# Designing a helical minibinder against a folate-pathway kinase

The site to be covered mixes greasy side chains with charged and polar ones, much of it on loops. A binder has to bury the nonpolar parts without stranding polar groups that would otherwise pair with water. The target is 2-amino-4-hydroxy-6-hydroxymethyldihydropteridine diphosphokinase from Chloroflexota, and the binder is an 86-residue design with two helices. Structures are computed and the effect of each mutation is inferred from them, so nothing here is measured.

Target sequence: MIKKESHCAYIGLGSNQGKREFHLAKAIEKISCICNITGRSSLYVSEPWMVDNNHGDYLNMVLRIETDVNPIDLWKRLTEIEIELGRSEKGLKKPRKIDIDILIYGDMVIDSNSLTIPHDQMHLRPFVMVPMAEIAPRLKHPQIGLSMMDLSKKLPYSRLRKLKANL

Starting binder: QKRLKRKYRKLQKKFKRAYKAFRKARRAYKKLKRKFLKAAKKNSNSAKVQRMSKMLKVLRKRYRKYMRKAVELQFEMLRIEEEMKQ

Predicted complex (target, then binder):
């Protein structure tokens, strides 16, 4: 038997500069070329004081995917997409940054120099945990052992706003 | 706001201790898991393999407990950070 096993994974997307919805849409398009997207959260807006970035509001969402690509190769492919979408065009201003993170990959726990799964800050970030609780409320964090819903409820009150428009 | 900073430092010390204990317990788990996989490959039903399986469950519960403690301390520190901003 040579058929590869499929795994459920969760991907965090963020953009805080320029045409943020456009950058997220392009990221989703490129991700769909390398894996099967089985779920999408709503878009969430966080105020600048919540993030250590420039003065633009961050847009965040999470994706649920199915993939037969191992976590290291998936990380490499996602990193290539992140770089491509951030690359300067000839004669144009530098493109706005897009962040693509592997949050969870099945029940795996990986702690290497280049890749940490589950993402080591996810449980502290409302802009990750609120979308995760939306699409996978009963999913347990493989290392902490609490559900996405339970972890999201532990976060302090935040100025995170759910947008009605979906991508 | 000297009171909040002092409370935060106490939590940082507790967090560092809990996180160190978590890493130690997880390292012990990973070492035993490697031995378990080698032994199970030779004879998956041996008494030795059964004892290792039982101990792996104990070690997993232990490092999860320390991780939960460390995470609760992180949430407490986060709440104090928010209070200091006011």
């Amino acid at each position: 038997m040579i058929k590869k096993e499929s795994h459920c994974a969760y991907i965090g997307l963020g953009s805080n500069q320029g045409k943020r919805e456009f950058h997220l849409a392009k990221a989703i398009e490129k991700i769909s070329c390398i894996c099967n997207i089985t779920g999408r959260s709503s878009l969430y807006v966080s105020e600048p004081w919540m993030v250590d970035n420039n003065h633009g509001d961050y847009l965040n969402m999470v994706l649920r995917i199915e993939t037969d690509v191992n976590p290291i190769d998936l990380w490499k492919r996602l990193t290539e997409i992140e770089i491509e979408l951030g690359r300067s065009e000839k004669g144009l201003k530098k493109p706005r940054k897009i962040d693509i993170d592997i949050l969870i990959y099945g029940d795996m726990v990986i702690d290497s120099n280049s890749l940490t799964i589950p993402h080591d800050q996810m449980h502290l970030r409302p802009f990750v945990m609120v979308p995760m609780a939306e699409i996978a409320p009963r999913l347990k964090h493989p290392q902490i052992g609490l559900s996405m819903m339970d972890l999201s409820k532990k976060l302090p009150y935040s100025r995170l706003r759910k947008l009605k428009a979906n991508l | 706001q000297k009171r909040l900073k002092r409370k935060y430092r106490k939590l940082q010390k507790k967090f560092k201790r809990a996180y160190k204990a978590f890493r130690k317990a997880r390292r012990a788990y990973k070492k035993l898991k490697r031995k378990f996989l080698k032994a199970a490959k030779k004879n998956s039903n041996s008494a030795k393999v059964q004892r290792m399986s039982k101990m792996l469950k104990v070690l997993r519960k232990r490092y999860r407990k320390y991780m939960r403690k460390a995470v609760e301390l992180q949430f407490e520190m986060l709440r104090i950070e928010e209070e200091m901003k006011q």

Each round mutates the reference, meaning the best design so far, and is compared with it. All residues numbered above 100 belong to the target, and the rest to the binder.

## 1. K14Q/R60L/R64N

Binder K14 and R60 have no steady target contact, and R64 only grazes target P142 and Q143. The variant outperforms the start by a wide margin in silico and becomes the reference.

L60 now rests on V109, N64 hydrogen-bonds to Q143, and Q14 stays clear. Binder K30 and Y63 gain a salt bridge and a hydrogen bond to D111, although E72, Q74 and R68 each lose a polar contact. Replacing two long arginines may let this end of the interface settle closer, but no mutation is tested alone.

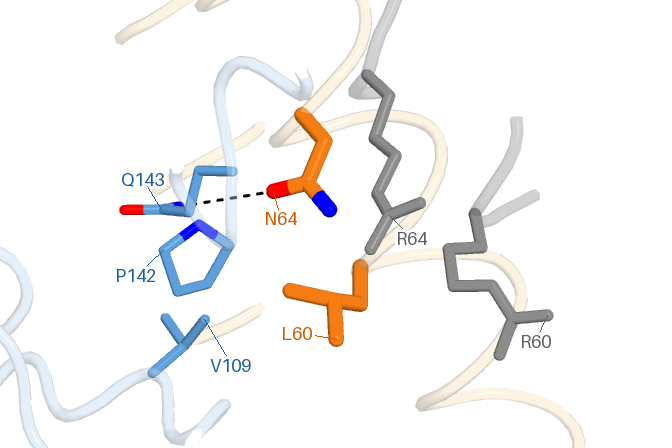
R64N and R60L beside target V109, P142 and Q143, with old side chains gray, new ones orange and target residues blue. Throughout, dashed lines are the polar contacts of just the one model drawn; the text goes by what most predictions agree on, which may be fewer bonds.

## 2. R26H/K30H/N64L

Binder R26 and K30 both form salt bridges with target D111, and N64 hydrogen-bonds to Q143. This set is predicted to impair binding severely.

No reliable pose emerges, so there are no new contacts to read. Histidine is short and mostly neutral, and leucine's side chain cannot hydrogen-bond, so all three polar pairings are probably weakened or lost.

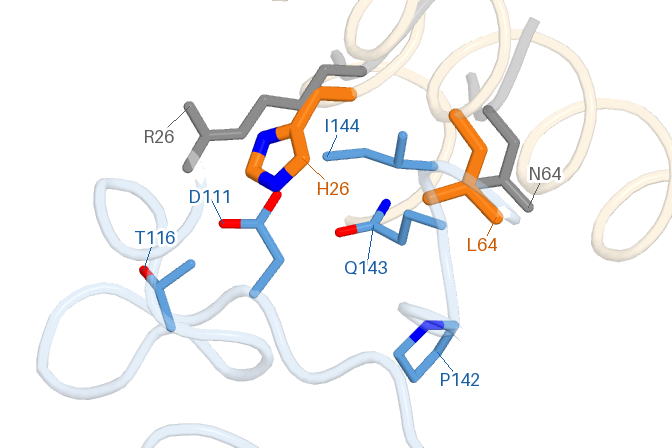
R26H and N64L overlaid on the reference pose, near target D111 and Q143.

## 3. Y29E/K30Y/Y63H

Binder Y29 brushes target V109, while K30 and Y63 pair with D111. The modelled interface deteriorates sharply.

The binder's placement becomes uncertain. Removing a positive charge and adding a negative one near an aspartate is a plausible cause, and H63 may not reach as far as tyrosine does.

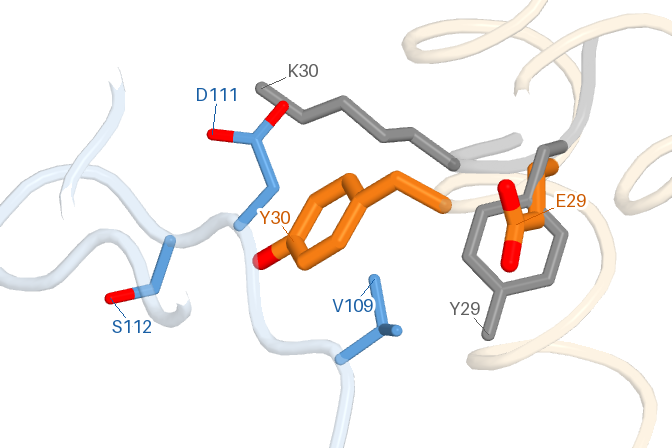
K30Y and Y29E near target V109, D111 and S112.

## 4. N64Y/F75D/E82I

Binder N64 bonds to target Q143, F75 lies against L151 and K154, and E82 touches P156. The variant is expected to be a much weaker binder.

It has no dependable pose. Aspartate would put a charge on a largely nonpolar patch, and tyrosine may crowd the loop around Q143.

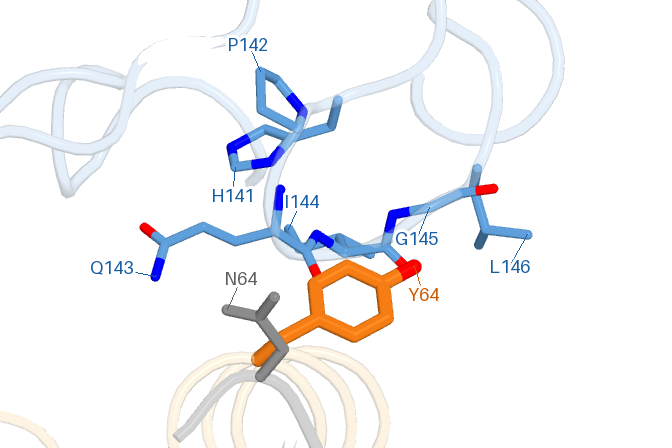
N64Y overlaid on the reference pose, beside the target stretch from H141 to L146.

## 5. L60I/R68L/V71T/Q74N

Binder L60 sits on target V109, R68 contacts I144 and bonds to the Q143 backbone, V71 meets H123 and I144, and Q74 touches L124. Together the mutations are expected to hurt considerably.

The model cannot place this binder with confidence. L68 cannot offer the backbone a hydrogen bond, T71 brings a hydroxyl into a packed spot, and isoleucine, threonine and asparagine tend to be poorer helix formers than the residues they replace. Any of these could contribute.

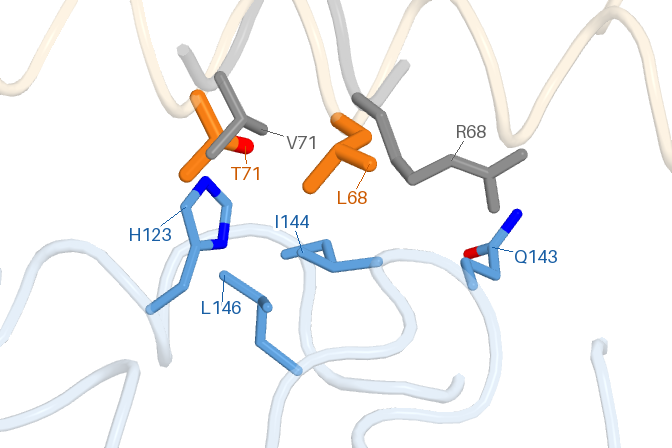
V71T and R68L overlaid on the reference pose, with target H123, Q143, I144 and L146.

## 6. K30R/Y63A/N64R

Binder K30 and Y63 hold target D111, and N64 holds Q143. In silico, the variant underperforms badly.

R30 only skims V109 and D111, A63 has no steady contact, and R64 just reaches Q143 and I144. Binder L60 also leaves V109 and E82 leaves P156, despite some gains at H123 and G145. Much of what round 1 added is undone, which suggests that positions 63 and 64 help seat this end of the helix.

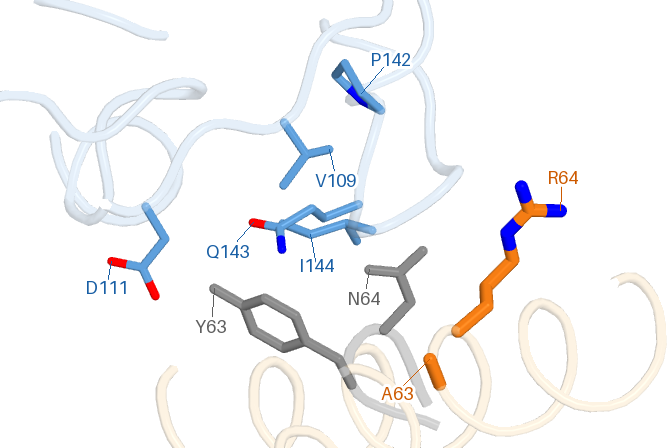
N64R and Y63A near target V109, D111 and Q143.

## 7. K30R/L60F/Y63F/F75L

Binder K30 and Y63 pair with target D111, L60 covers V109, and F75 covers L151 and K154. These look like conservative swaps, yet they are predicted to impair binding greatly.

No pose is trustworthy. F63 lacks the hydroxyl that bonds to D111, and F60 may be too bulky, but the four effects cannot be separated.

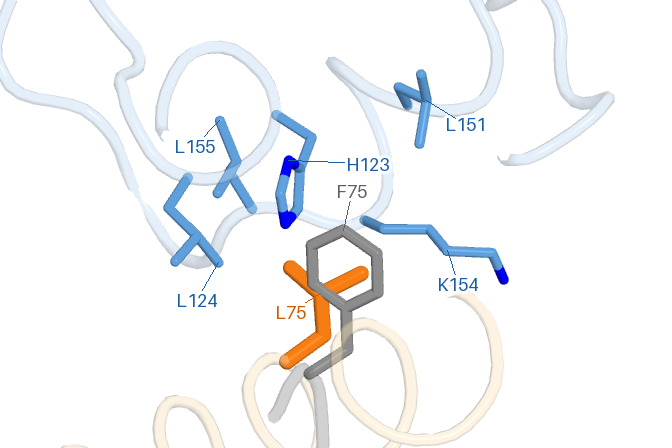
F75L overlaid on the reference pose, among target L124, L151, K154 and L155.

## 8. K30R/Y63W/M67L

Binder K30 and Y63 are again partners of target D111, while M67 lies on Q143 and I144. The modelled interface improves, and all three mutations enter the reference.

W63 spreads across V109, D111 and Q143, and L67 keeps methionine's contacts. R30 forms a salt bridge with D111, though binder R26 loses its own. The broad indole probably repays the lost tyrosine hydrogen bond with extra packing. K30R also appears in rounds 6 and 7, so those losses likely depend on its companions.

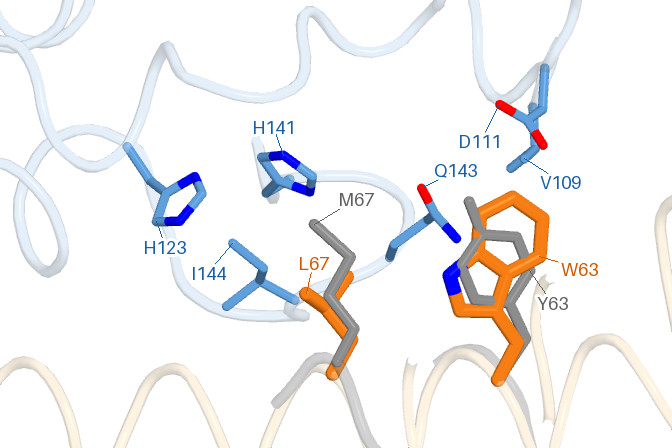
Y63W and M67L with target V109, D111, Q143 and I144.

## 9. W63Y/F75L/E82Y

Binder W63 spans target V109, D111 and Q143, F75 contacts L151 and K154, and E82 touches P156. The variant performs about the same in silico, and the reference is kept.

Y63 regains its bond to D111, L75 shifts to K154 and L155, and Y82 reaches both P156 and Y157. Binder R68 trades its backbone bonds for contact with L146. Gains and losses may cancel, and leucine appears tolerable at 75 in this setting.

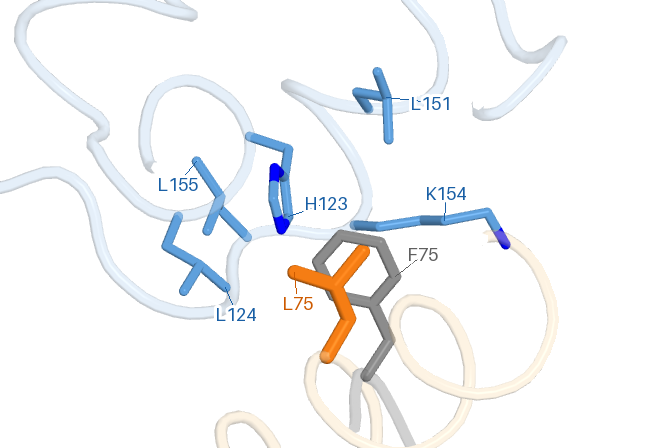
F75L among target L124, L151, K154 and L155.

## 10. N64Q/R68H/V71I

Binder N64 bonds to target Q143, R68 bonds to the backbone of Q143 and I144, and V71 fits against H123 and I144. The result is expected to be a far weaker binder.

Its position on the target is unresolved. Q64 and I71 each add just one carbon, which may be too much for a close fit, while H68 lacks arginine's reach.

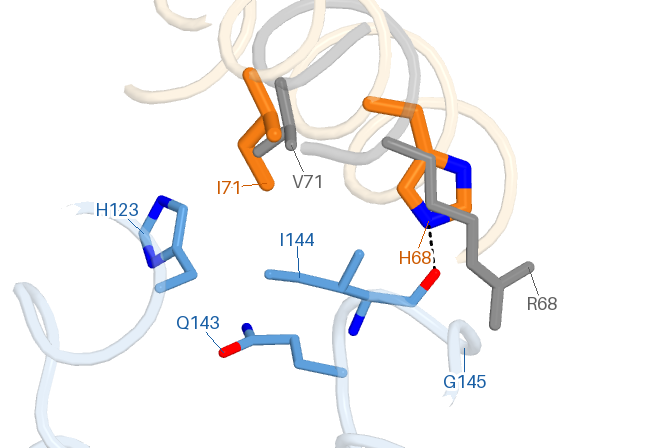
V71I and R68H beside target H123, Q143, I144 and G145.

## 11. R68T/Q74W/F75W/E82L

Binder R68 grips the target's Q143–I144 backbone, Q74 touches L124, F75 meets L151 and K154, and E82 meets P156. A large deterioration of the modelled interface follows.

There is no convincing pose. Two neighboring tryptophans may overfill the space by the target's helices, and threonine is probably too short to replace R68.

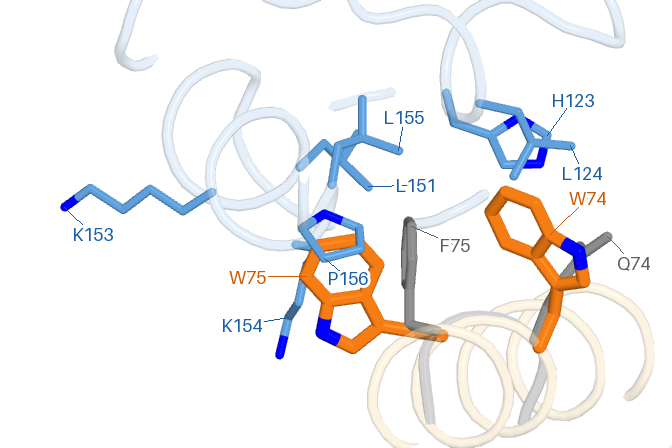
F75W and Q74W overlaid on the reference pose, near target H123, L124, L151 and K154.

## 12. R30H/W63K/Q74Y/E82V

Binder R30 forms a salt bridge with target D111, W63 covers V109, D111 and Q143, Q74 touches L124, and E82 touches P156. This combination is expected to hurt a great deal.

The prediction settles on no clear arrangement. K63 could in principle take over the salt bridge, but it offers little of tryptophan's flat surface, and H30 probably gives up the charge pair.

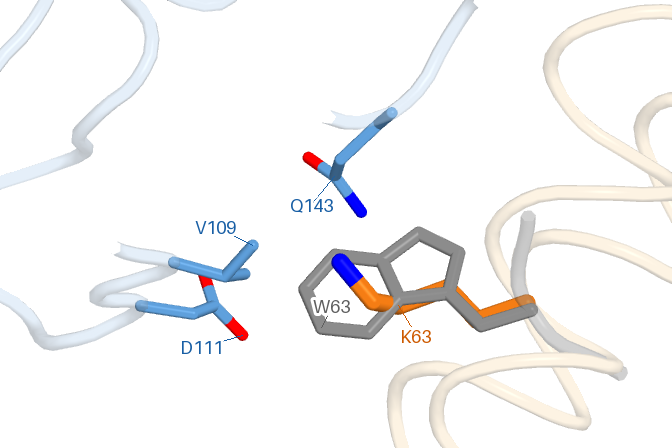
W63K overlaid on the reference pose, with target V109, D111 and Q143.

## 13. Q12L/K33N/Y66K/R79H

None of these four binder residues has a steady target contact. The set is predicted to improve binding and is carried forward as the reference.

H79 hydrogen-bonds to the backbone of target K154 and leans on P156, while the other three remain off the interface. Binder R68 picks up L146 but loses its bond to Q143, and R26 loosens from D111. H79 is the most visible explanation, although indirect effects of the others cannot be excluded.

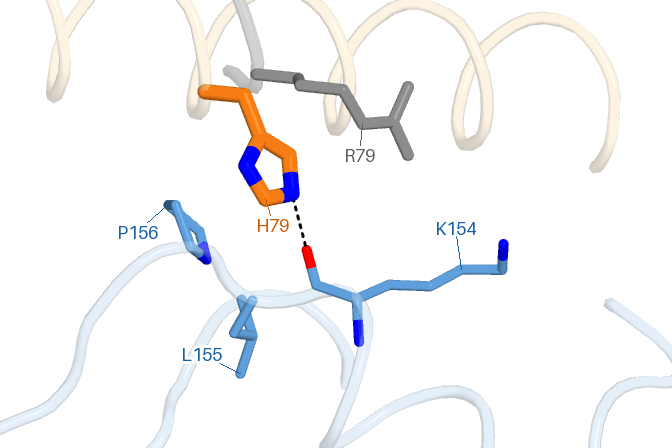
R79H next to target K154, L155 and P156.

## 14. R26K/N64H/Q74Y

Binder R26 grazes target D111, N64 bonds to Q143, and Q74 lies on L124. The variant underperforms the reference heavily in silico.

Each new residue keeps its predecessor's contacts, but binder W63 slips off Q143 and H79 off P156. The larger rings may displace the helix a little, though the contacts do not explain a loss this large.

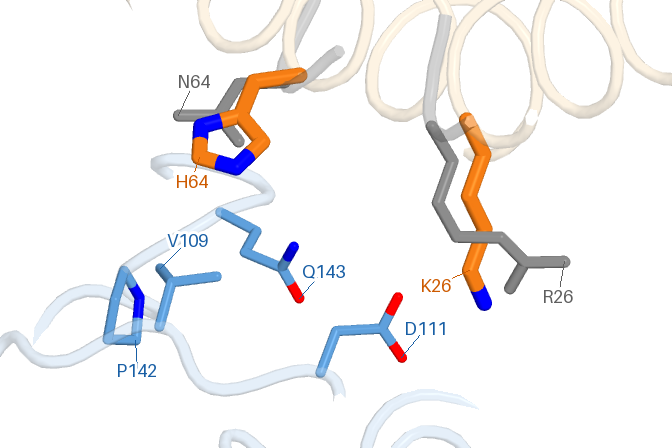
N64H and R26K near target V109, D111, P142 and Q143.

## 15. W63L/R68S/Q74N/L78V

Binder W63 covers target V109, D111 and Q143, while R68, Q74 and L78 touch L146, L124 and P156 respectively. The mutations are predicted to impair binding strongly.

No well-defined complex results. Every replacement is smaller, so packing is probably lost along the whole helix.

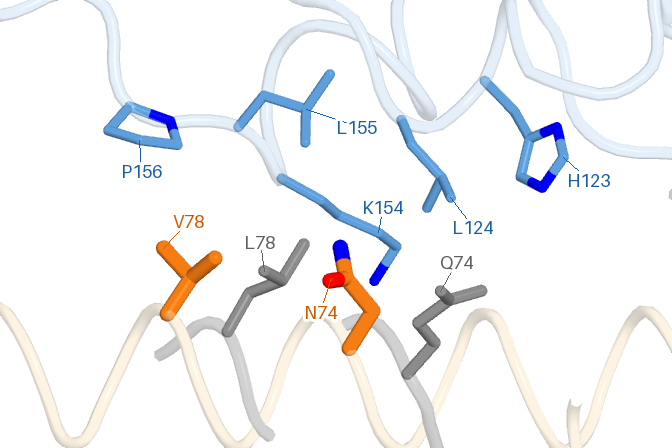
Q74N and L78V near target H123, L124 and P156.

## 16. N64D/R68Y/F75M/E82R

Binder N64 bonds to target Q143, R68 touches L146, F75 covers L151, K154 and L155, and E82 touches P156. The modelled interface deteriorates markedly.

Again the pose is uncertain. D64 keeps asparagine's shape but replaces its hydrogen-bond donor with a charge, and Y68 puts a stiff ring where a flexible chain lies. Either may matter, as may the other two changes.

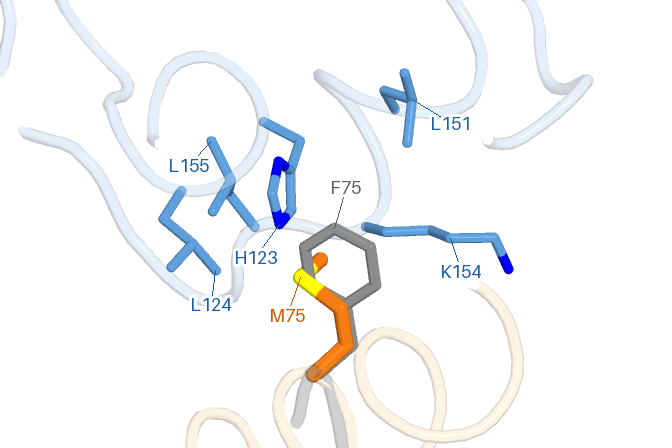
F75M overlaid on the reference pose, among target L124, L151, K154 and L155.

## 17. K7R/K10R/Q50K

Binder K7, K10 and Q50 make no lasting contact with the target. Predicted binding is essentially unchanged, and the reference stays.

The new side chains also remain off the interface, where exchanging one long polar residue for another probably matters little.

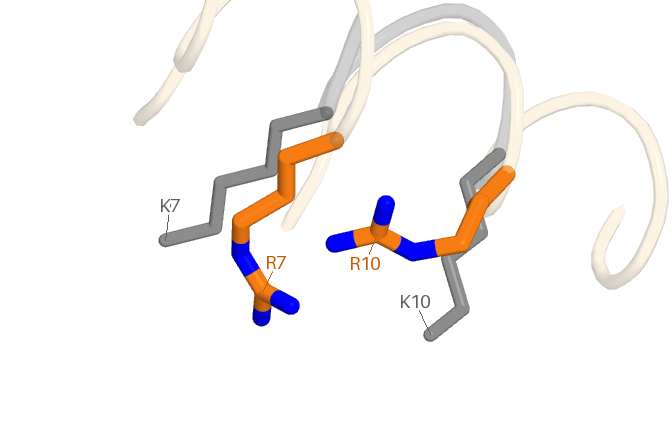
K7R and K10R, with no target residue close enough to draw.

## 18. K7R/V58K/E76A

Binder K7, V58 and E76 likewise lack steady target contacts. The set is expected neither to help nor to hurt, and is not adopted.

None of the replacements gains a contact, which likely explains why the added positive charge has so little effect.

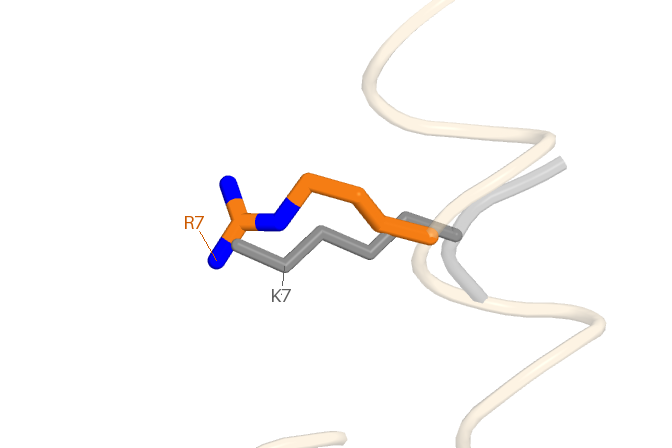
K7R, with no target residue near enough to be shown.

## The resulting design

The best design comes from round 13 and combines the mutations of rounds 1, 8 and 13. It has a confidently modelled interface and is expected to be a much stronger binder than the start.

Final binder: QKRLKRKYRKLLKQFKRAYKAFRKARRAYRKLNRKFLKAAKKNSNSAKVQRMSKMLKVLLKRWNKKLRKAVELQFEMLHIEEEMKQ

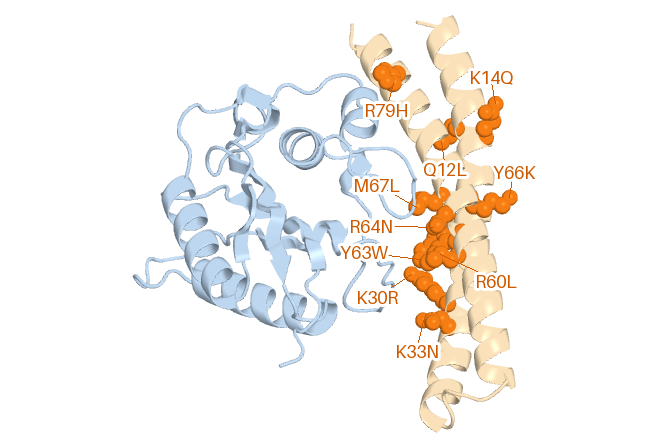
The final complex, with the target pale blue, the binder pale orange and side chains that differ from the start as orange spheres.

## What this target wants

The predictions favor an interface carried by the binder's second helix, with the first supplying a long cation at position 30, arginine or lysine, for target D111. Nearby they favor leucine at 60 on V109 and, at 63, a large aromatic with a polar group: tryptophan, or tyrosine in some settings. A compact, neutral asparagine at 64 suits Q143.

In the middle, the favored binder residues are leucine at 67 and valine at 71 against target I144, arginine at 68 by L146, and glutamine at 74 on L124. At the far end, position 75 takes a hydrophobic side chain, phenylalanine or possibly leucine, for the patch formed by L151, K154 and L155. Binder L78, H79 and E82 gather around P156, with H79 also bonding to the K154 backbone.

The predictions disfavor sets that remove the positive charge at 30, put a small or nonaromatic residue at 63, place an acid at 75, or replace N64, R68, V71 or Q74, even conservatively. Because mutations always come in groups, these are patterns across variants, and no single substitution is shown to be responsible.